Side-chain swaps in a minibinder against a PadR family regulator

Target, a PadR family transcriptional regulator from Amygdalobacter (possibly one domain of it): MGGDKTGMYYSVSAQLIECMILAIVAKADSYGYEISRSIKQVADIKESTLYPILKRLVNSSFLTTYEEEIQGRRRKYYHLTEEGQGQLAMLRSEWKTYRSVLDAIIVEGKTYDE

Starting binder, 91 residues: MTLYEMFKKIVREVVAKYFPQFSKEKVDKIEKAIEEVAKEKGMNGPPRKSAKTYYIVAEAAREIGKRAGMSAKDQFKFIRQVMKAYMRAPQ

A model of the two together, with the target as the first chain:
């Protein structure tokens, strides 16, 4: 399997990466490099994976983009839209349910047929 | 119309449209949970389209699904459909 530089046993799905992107941008408008650095703390994600996900979030109207030029440098910033705020709220709530189910199985050994 | 009134209408519509298989007992639990959760979340204000209000609505839907004994799959679907309906509702 290889390629996970975080040292964590568990991998992070594309869906969780989408959620993390929305949460990062919800705190403040951000750009690809900054987003990538934040996610790389928990997932060995490549830019070839990250930027298609960002494009998909823009195409879904959860993010918008704008460019800002500061001291001759141009950066593409991502901004969380109203639709994105709703999506993030939904994903955060689903995460709480999902986390609870995982804890029941992993920590308590619970089976749902019992 | 208050957030509570809009939320209650939305939950009822979602249950009718997407969960016609729910028993009367489960529907009754959902109805009871709507009132309990709305009081706990303080849904007396207007139905805003803001990050704060979206979070309140999503969490209220999650609590209802939990209290009504929905399966995890039904809880995910329920939250999603409630949020879609809320975000589409006119202001």
């Amino acid at each position: 399997m290889g390629g996970d530089k975080t040292g964590m046993y568990y991998s992070v799905s594309a869906q969780l990466i989408e959620c993390m992107i929305l949460a990062i941008v919800a705190k403040a408008d951000s750009y690809g490099y900054e987003i990538s650095r934040s996610i790389k703390q928990v997932a060995d994600i490549k830019e070839s994976t990250l930027y298609p996900i960002l494009k998909r979030l823009v195409n879904s109207s959860f993010l918008t983009t704008y460019e800002e030029e500061i001291q001759g440098r141009r950066r593409k910033y991502y901004h969380l839209t109203e639709e994105g705020q709703g999506q993030l709220a939904m994903l955060r709530s689903e995460w709480k349910t999902y986390r609870s189910v995982l804890d029941a199985i992993i920590v308590e050994g619970k089976t749902y047929d019992e | 119309m208050t957030l509570y009134e809009m939320f209650k209408k939305i939950v009822r519509e979602v249950v009718a449209k997407y969960f016609p298989q729910f028993s009367k007992e489960k529907v009754d639990k959902i109805e009871k949970a709507i009132e309990e959760v709305a009081k706990e979340k303080g849904m007396n204000g207007p139905p805003r389209k803001s990050a704060k209000t979206y979070y309140i609505v999503a969490e209220a839907a999650r609590e209802i699904g939990k209290r009504a004994g929905m399966s995890a799959k039904d809880q995910f679907k329920f939250i999603r459909q409630v949020m879609k309906a809320y975000m589409r509702a006119p202001q």

The site is a helical stretch of the target. Small or nonpolar residues (G86, A89, M90) lie between polar groups: E82 and Q85 toward one end, and S93, E94, K96 and T97 toward the other. The binder covers it with helices 3 and 4. All structures and outcomes here are computational estimates, and none has been measured. Each step alters the parent sequence, meaning the best design so far, and every swap is in the binder.

1. What does Y55E+K84Y do to the starting binder? Result: It is expected to help greatly, and becomes the parent sequence. In helix 3, position 55 trades a hydrogen bond to target K96 for a salt bridge to target R92 and contact with A89. In helix 4, Y84 rests against target M90, where lysine had no stable partner. Either swap could supply the gain.

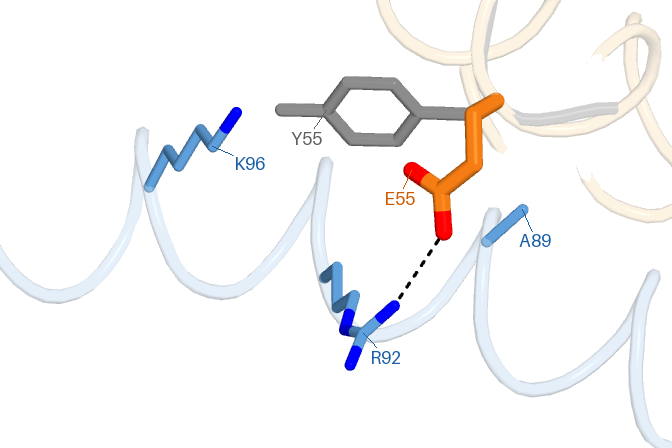
Y55E with target A89, R92 and K96, showing the old side chain in gray, the new in orange and target residues in blue. These views use one predicted model apiece and draw its polar contacts as dashes; some don't hold up in repeat predictions, and the text doesn't count them.

2. How does E59D, a shorter acid in helix 3, compare? Result: The prediction is essentially unchanged, and E59 stays. Aspartate keeps the salt bridge to target K96 but gives up packing against it, suggesting that this packing alone matters little.

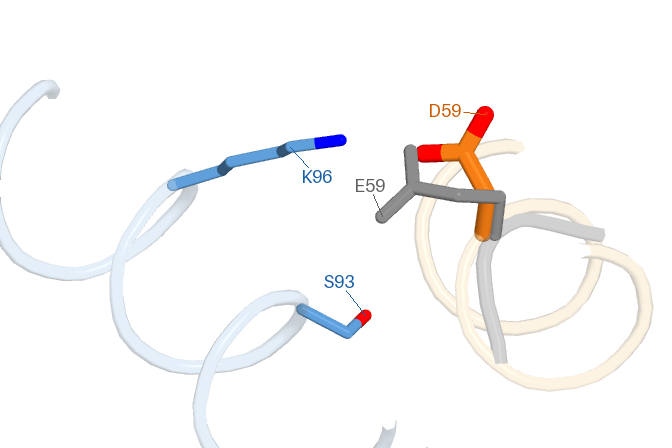
E59D beside target S93 and K96.

3. What follows from R62Y+R80I, one swap in each contacting helix? Result: The pair comes out far behind in the prediction. In the parent sequence, R62 lies against target S93 and K96, while R80 touches target M90 and forms a salt bridge with E94. The variant cannot be placed reliably on the target, so its contacts offer no explanation.

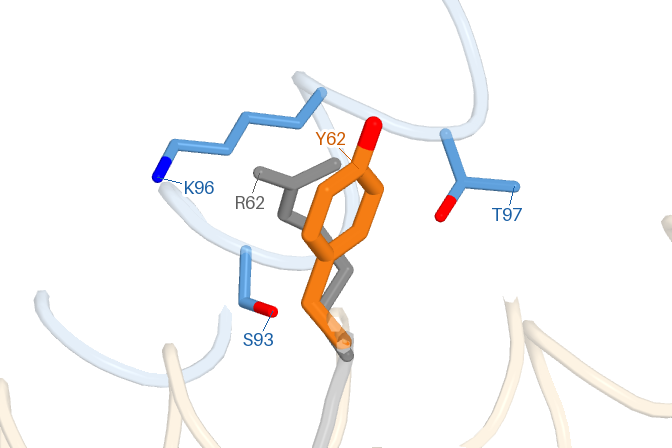
R62Y with target S93, K96 and T97.

4. How does A51D+M87L fare? Result: It is computed to be strongly unfavorable. In helix 3, D51 still touches target Q85, but alanine's backbone hydrogen bond to it is gone. In helix 4, L87 meets target G86 as methionine did, and elsewhere binder Y54 gains a hydrogen bond to target E82. The lost backbone bond may be responsible, though neither swap is isolated.

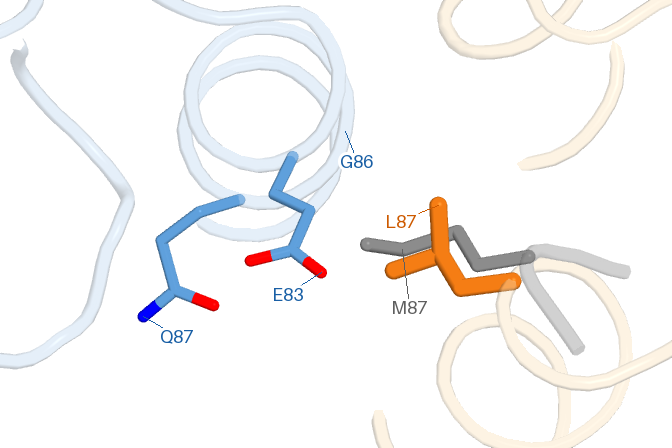
M87L near target E83, G86 and Q87.

5. What happens when R80E reverses a charge? Result: The prediction is about level, and R80 stays. Glutamate keeps the contact with target M90 and lies against E94, replacing a salt bridge with neighboring like charges. Packing may therefore count for more here than charge pairing.

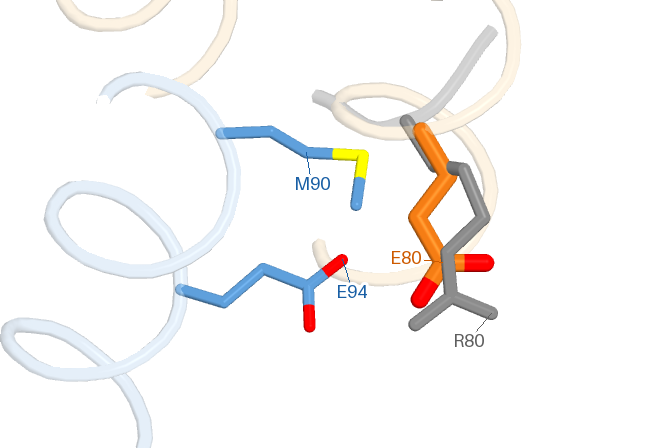
R80E beside target M90 and E94.

6. What is the effect of E55Q? Result: This variant is expected to be a weaker binder. Glutamine is similar in size but neutral, so the salt bridge to target R92 disappears, and it only grazes target A89. The acid's charge plausibly helps hold the side chain in place.

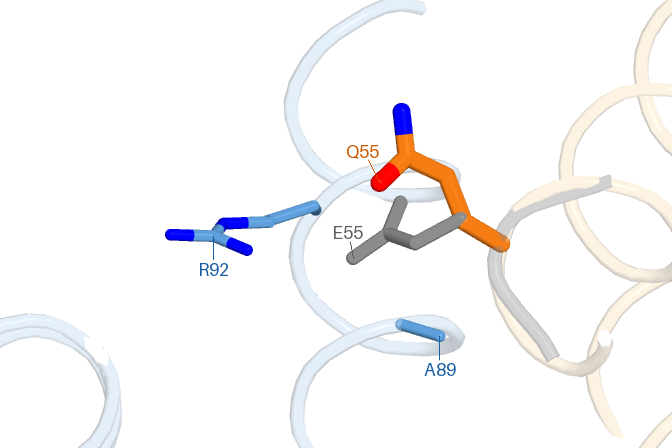
E55Q with target A89 and R92.

7. How does K49L, in a binder loop, turn out? Result: It is expected to hurt badly. Both side chains lie against target E82, so the contacts alone do not explain the drop. Lysine may offer a general attraction to that acid, or suit a water-exposed loop better.

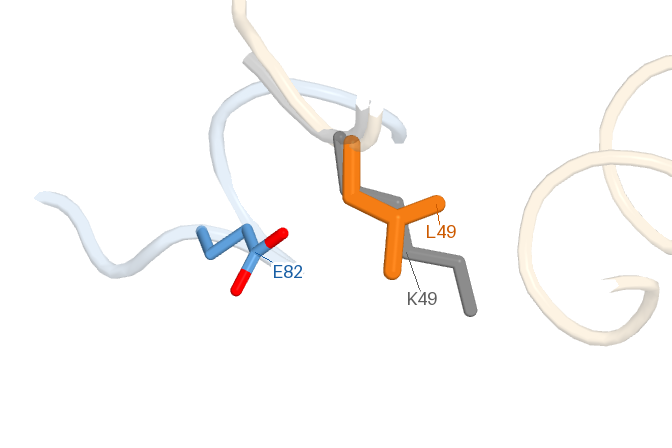
K49L next to target E82.

8. Where does E55D+R62Y land? Result: It comes out behind in the prediction. The shorter D55 loses the salt bridge to target R92 and scarcely reaches A89. Y62 keeps contact with target K96 but not S93, and binder E59 loses both its packing and its salt bridge with K96. The cost cannot be divided between the swaps.

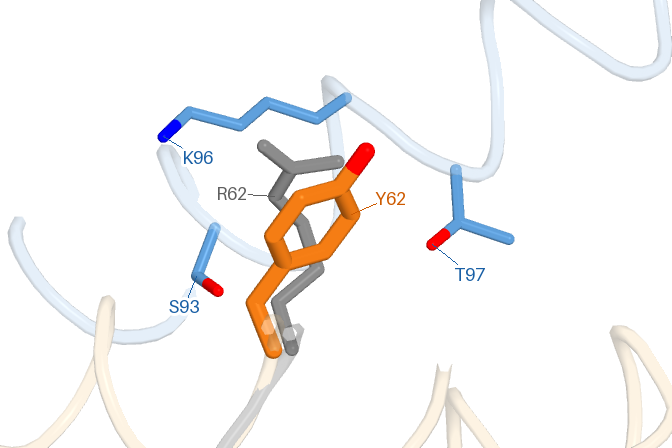
R62Y alongside target S93, K96 and T97.

9. What does A58I do in helix 3? Result: The swap is computed to be highly unfavorable. Alanine sits against target A89 and makes a backbone hydrogen bond to target S93. With isoleucine, no dependable bound arrangement emerges. A likely reason is that the helices approach too closely for a branched side chain.

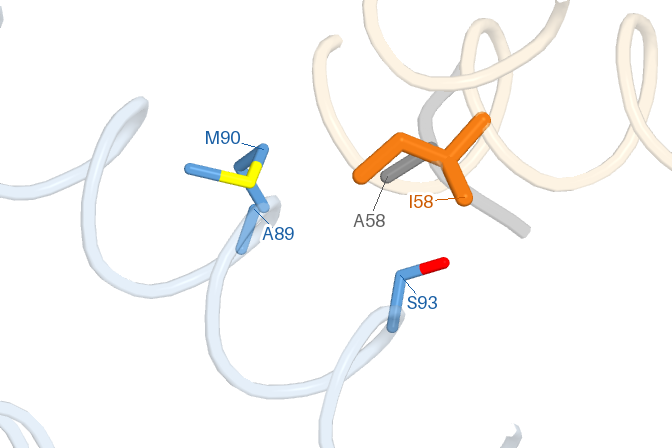
A58I among target A89, M90 and S93.

10. How does R62L compare with the parent sequence? Result: It is expected to hurt. Leucine touches target K96 but loses arginine's contact with target S93. A shorter, purely nonpolar group seems a poor match for this polar patch.

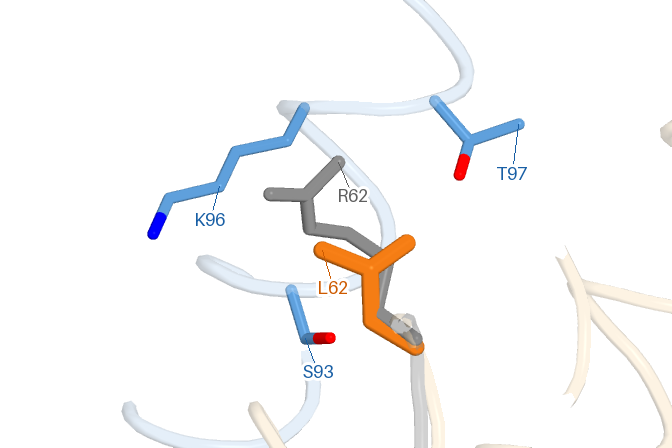
R62L with target S93, K96 and T97.

11. What comes of R80H? Result: A weaker binder is expected. Histidine still meets target M90, but it no longer engages target E94, and binder Y84 loses its contact with M90. Since glutamate is tolerated here, the ring's shape is a likelier cause than the missing salt bridge.

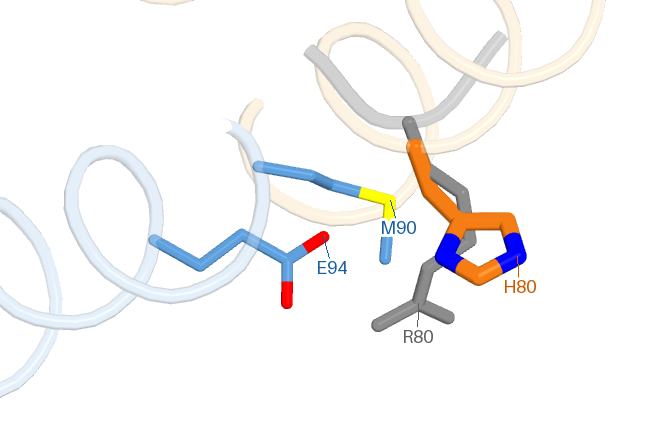
R80H near target M90 and E94.

12. What is the outcome of E55L+Q75H? Result: The prediction puts it far behind. L55 retains contact with target A89 but cannot pair with R92. In helix 4, H75 rests on target T97 without the hydrogen bond that glutamine made. Each swap preserves packing and removes a polar interaction, and either or both may matter.

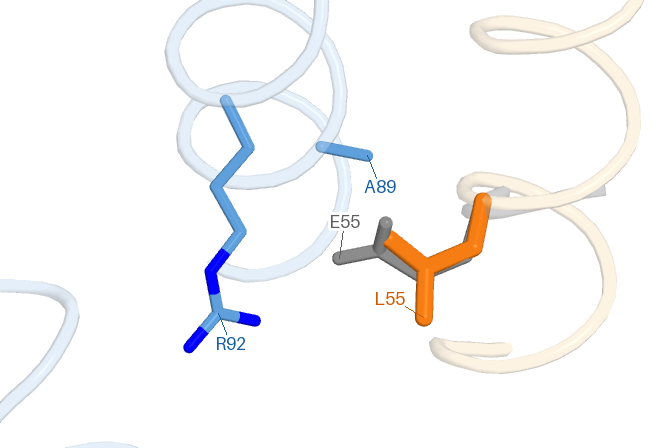
E55L beside target A89 and R92.

13. What about K49I in the loop? Result: This is computed to be very unfavorable. Isoleucine touches target E82 as lysine did, while binder Y54 loses its contact with E82. Leucine does similarly badly without that change, which points to the replacement of a charged side chain by a nonpolar one as the shared cause.

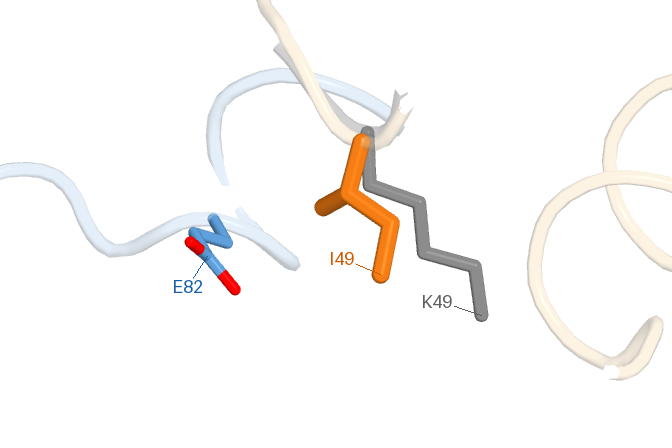
K49I with target E82.

14. How does R62E+F76I perform? Result: It roughly ties in the prediction and is not carried forward. E62 keeps arginine's packing and adds a hydrogen bond to target S93 and a salt bridge to K96, although binder E59 stops packing against K96. In helix 4, I76 contacts target E94 and T97 but loses phenylalanine's contact with Y98. A tie can mean either two neutral swaps or opposing effects.

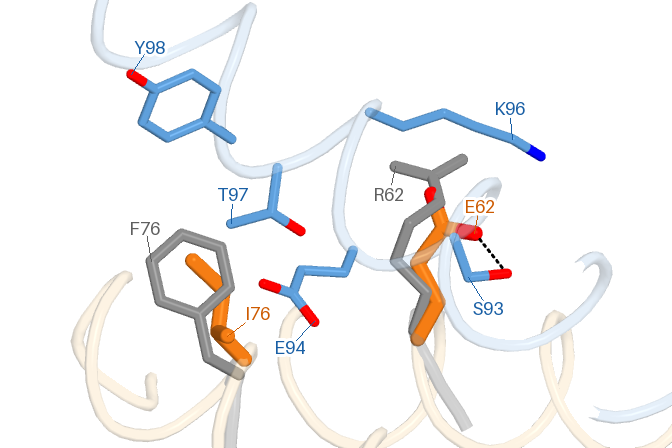
R62E+F76I with target S93, E94, K96, T97 and Y98.

15. What does R62M change? Result: It is computed to be unfavorable. Methionine preserves the contacts with target S93 and K96, yet packing is lost between binder E59 and target K96, and between binder I79 and target E94. Reaching the same partners is apparently not enough, and a polar tip may matter too.

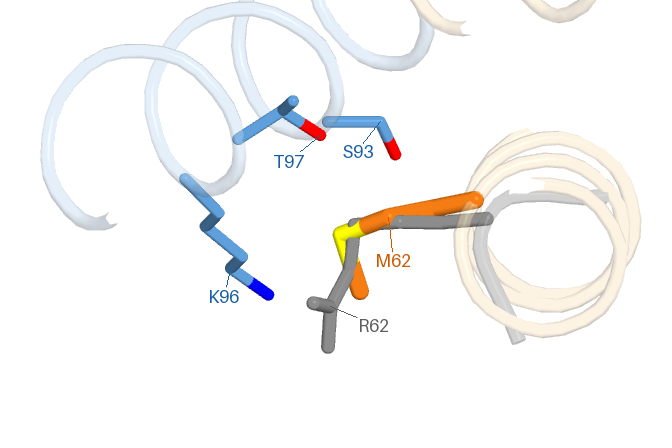
R62M near target S93, K96 and T97.

16. How does A51R fare? Result: The variant falls behind in the prediction. Arginine keeps the packing and backbone hydrogen bond with target Q85 and adds a hydrogen bond to the backbone of target A26. These contacts do not explain the loss, though immobilizing a long, charged side chain may cost more than the new bond returns.

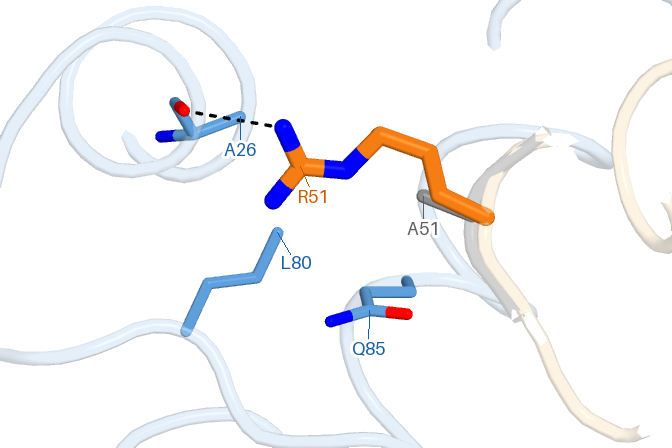
A51R with target A26, L80 and Q85.

17. What does F76I do alone? Result: It is expected to give a stronger binder, and is kept. Isoleucine touches target E94, T97 and Y98 just as phenylalanine did, so a better fit for the smaller side chain is only an inference. Comparison with step 14 suggests that R62E offsets this benefit despite its added polar bonds.

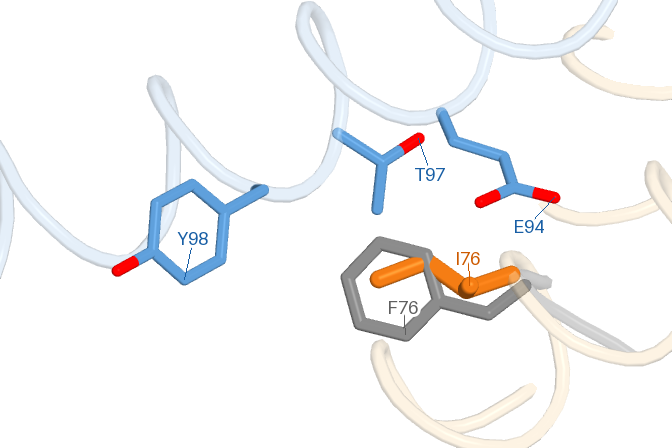
F76I beside target E94, T97 and Y98.

The best design overall carries Y55E+F76I+K84Y and comes out far ahead of the start in the prediction: MTLYEMFKKIVREVVAKYFPQFSKEKVDKIEKAIEEVAKEKGMNGPPRKSAKTYEIVAEAAREIGKRAGMSAKDQIKFIRQVMYAYMRAPQ

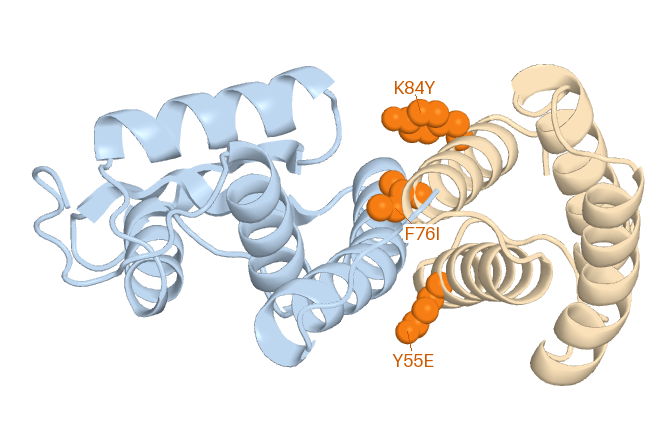
The final complex, with the target in pale blue, the binder in pale orange and the side chains changed from the start as orange spheres.

The predictions favor a binder with a closely packed center and polar surroundings. At the center, a small A58 faces target A89, while binder R80, M83 and Y84 gather around target M90. Toward one end, binder K49, A51, Y54 and M87 cover target E82, Q85 and G86, with lysine preferred at 49 and alanine at 51. Toward the other, binder E59, R62, Q75, I76 and I79 cover the target from S93 to Y98. Either acid serves at 59, arginine or glutamate serves at 80, and isoleucine is preferred to phenylalanine at 76. Glutamate is favored at 55, although its salt bridge to target R92 does not appear in the final model, leaving the reason uncertain.

The predictions argue against nonpolar replacements at binder positions 49 and 62, bulk at 51 and 58, neutralizing 55, and histidine at 80. They also favor keeping the existing fit around A51 and R62 over swaps that add hydrogen bonds there.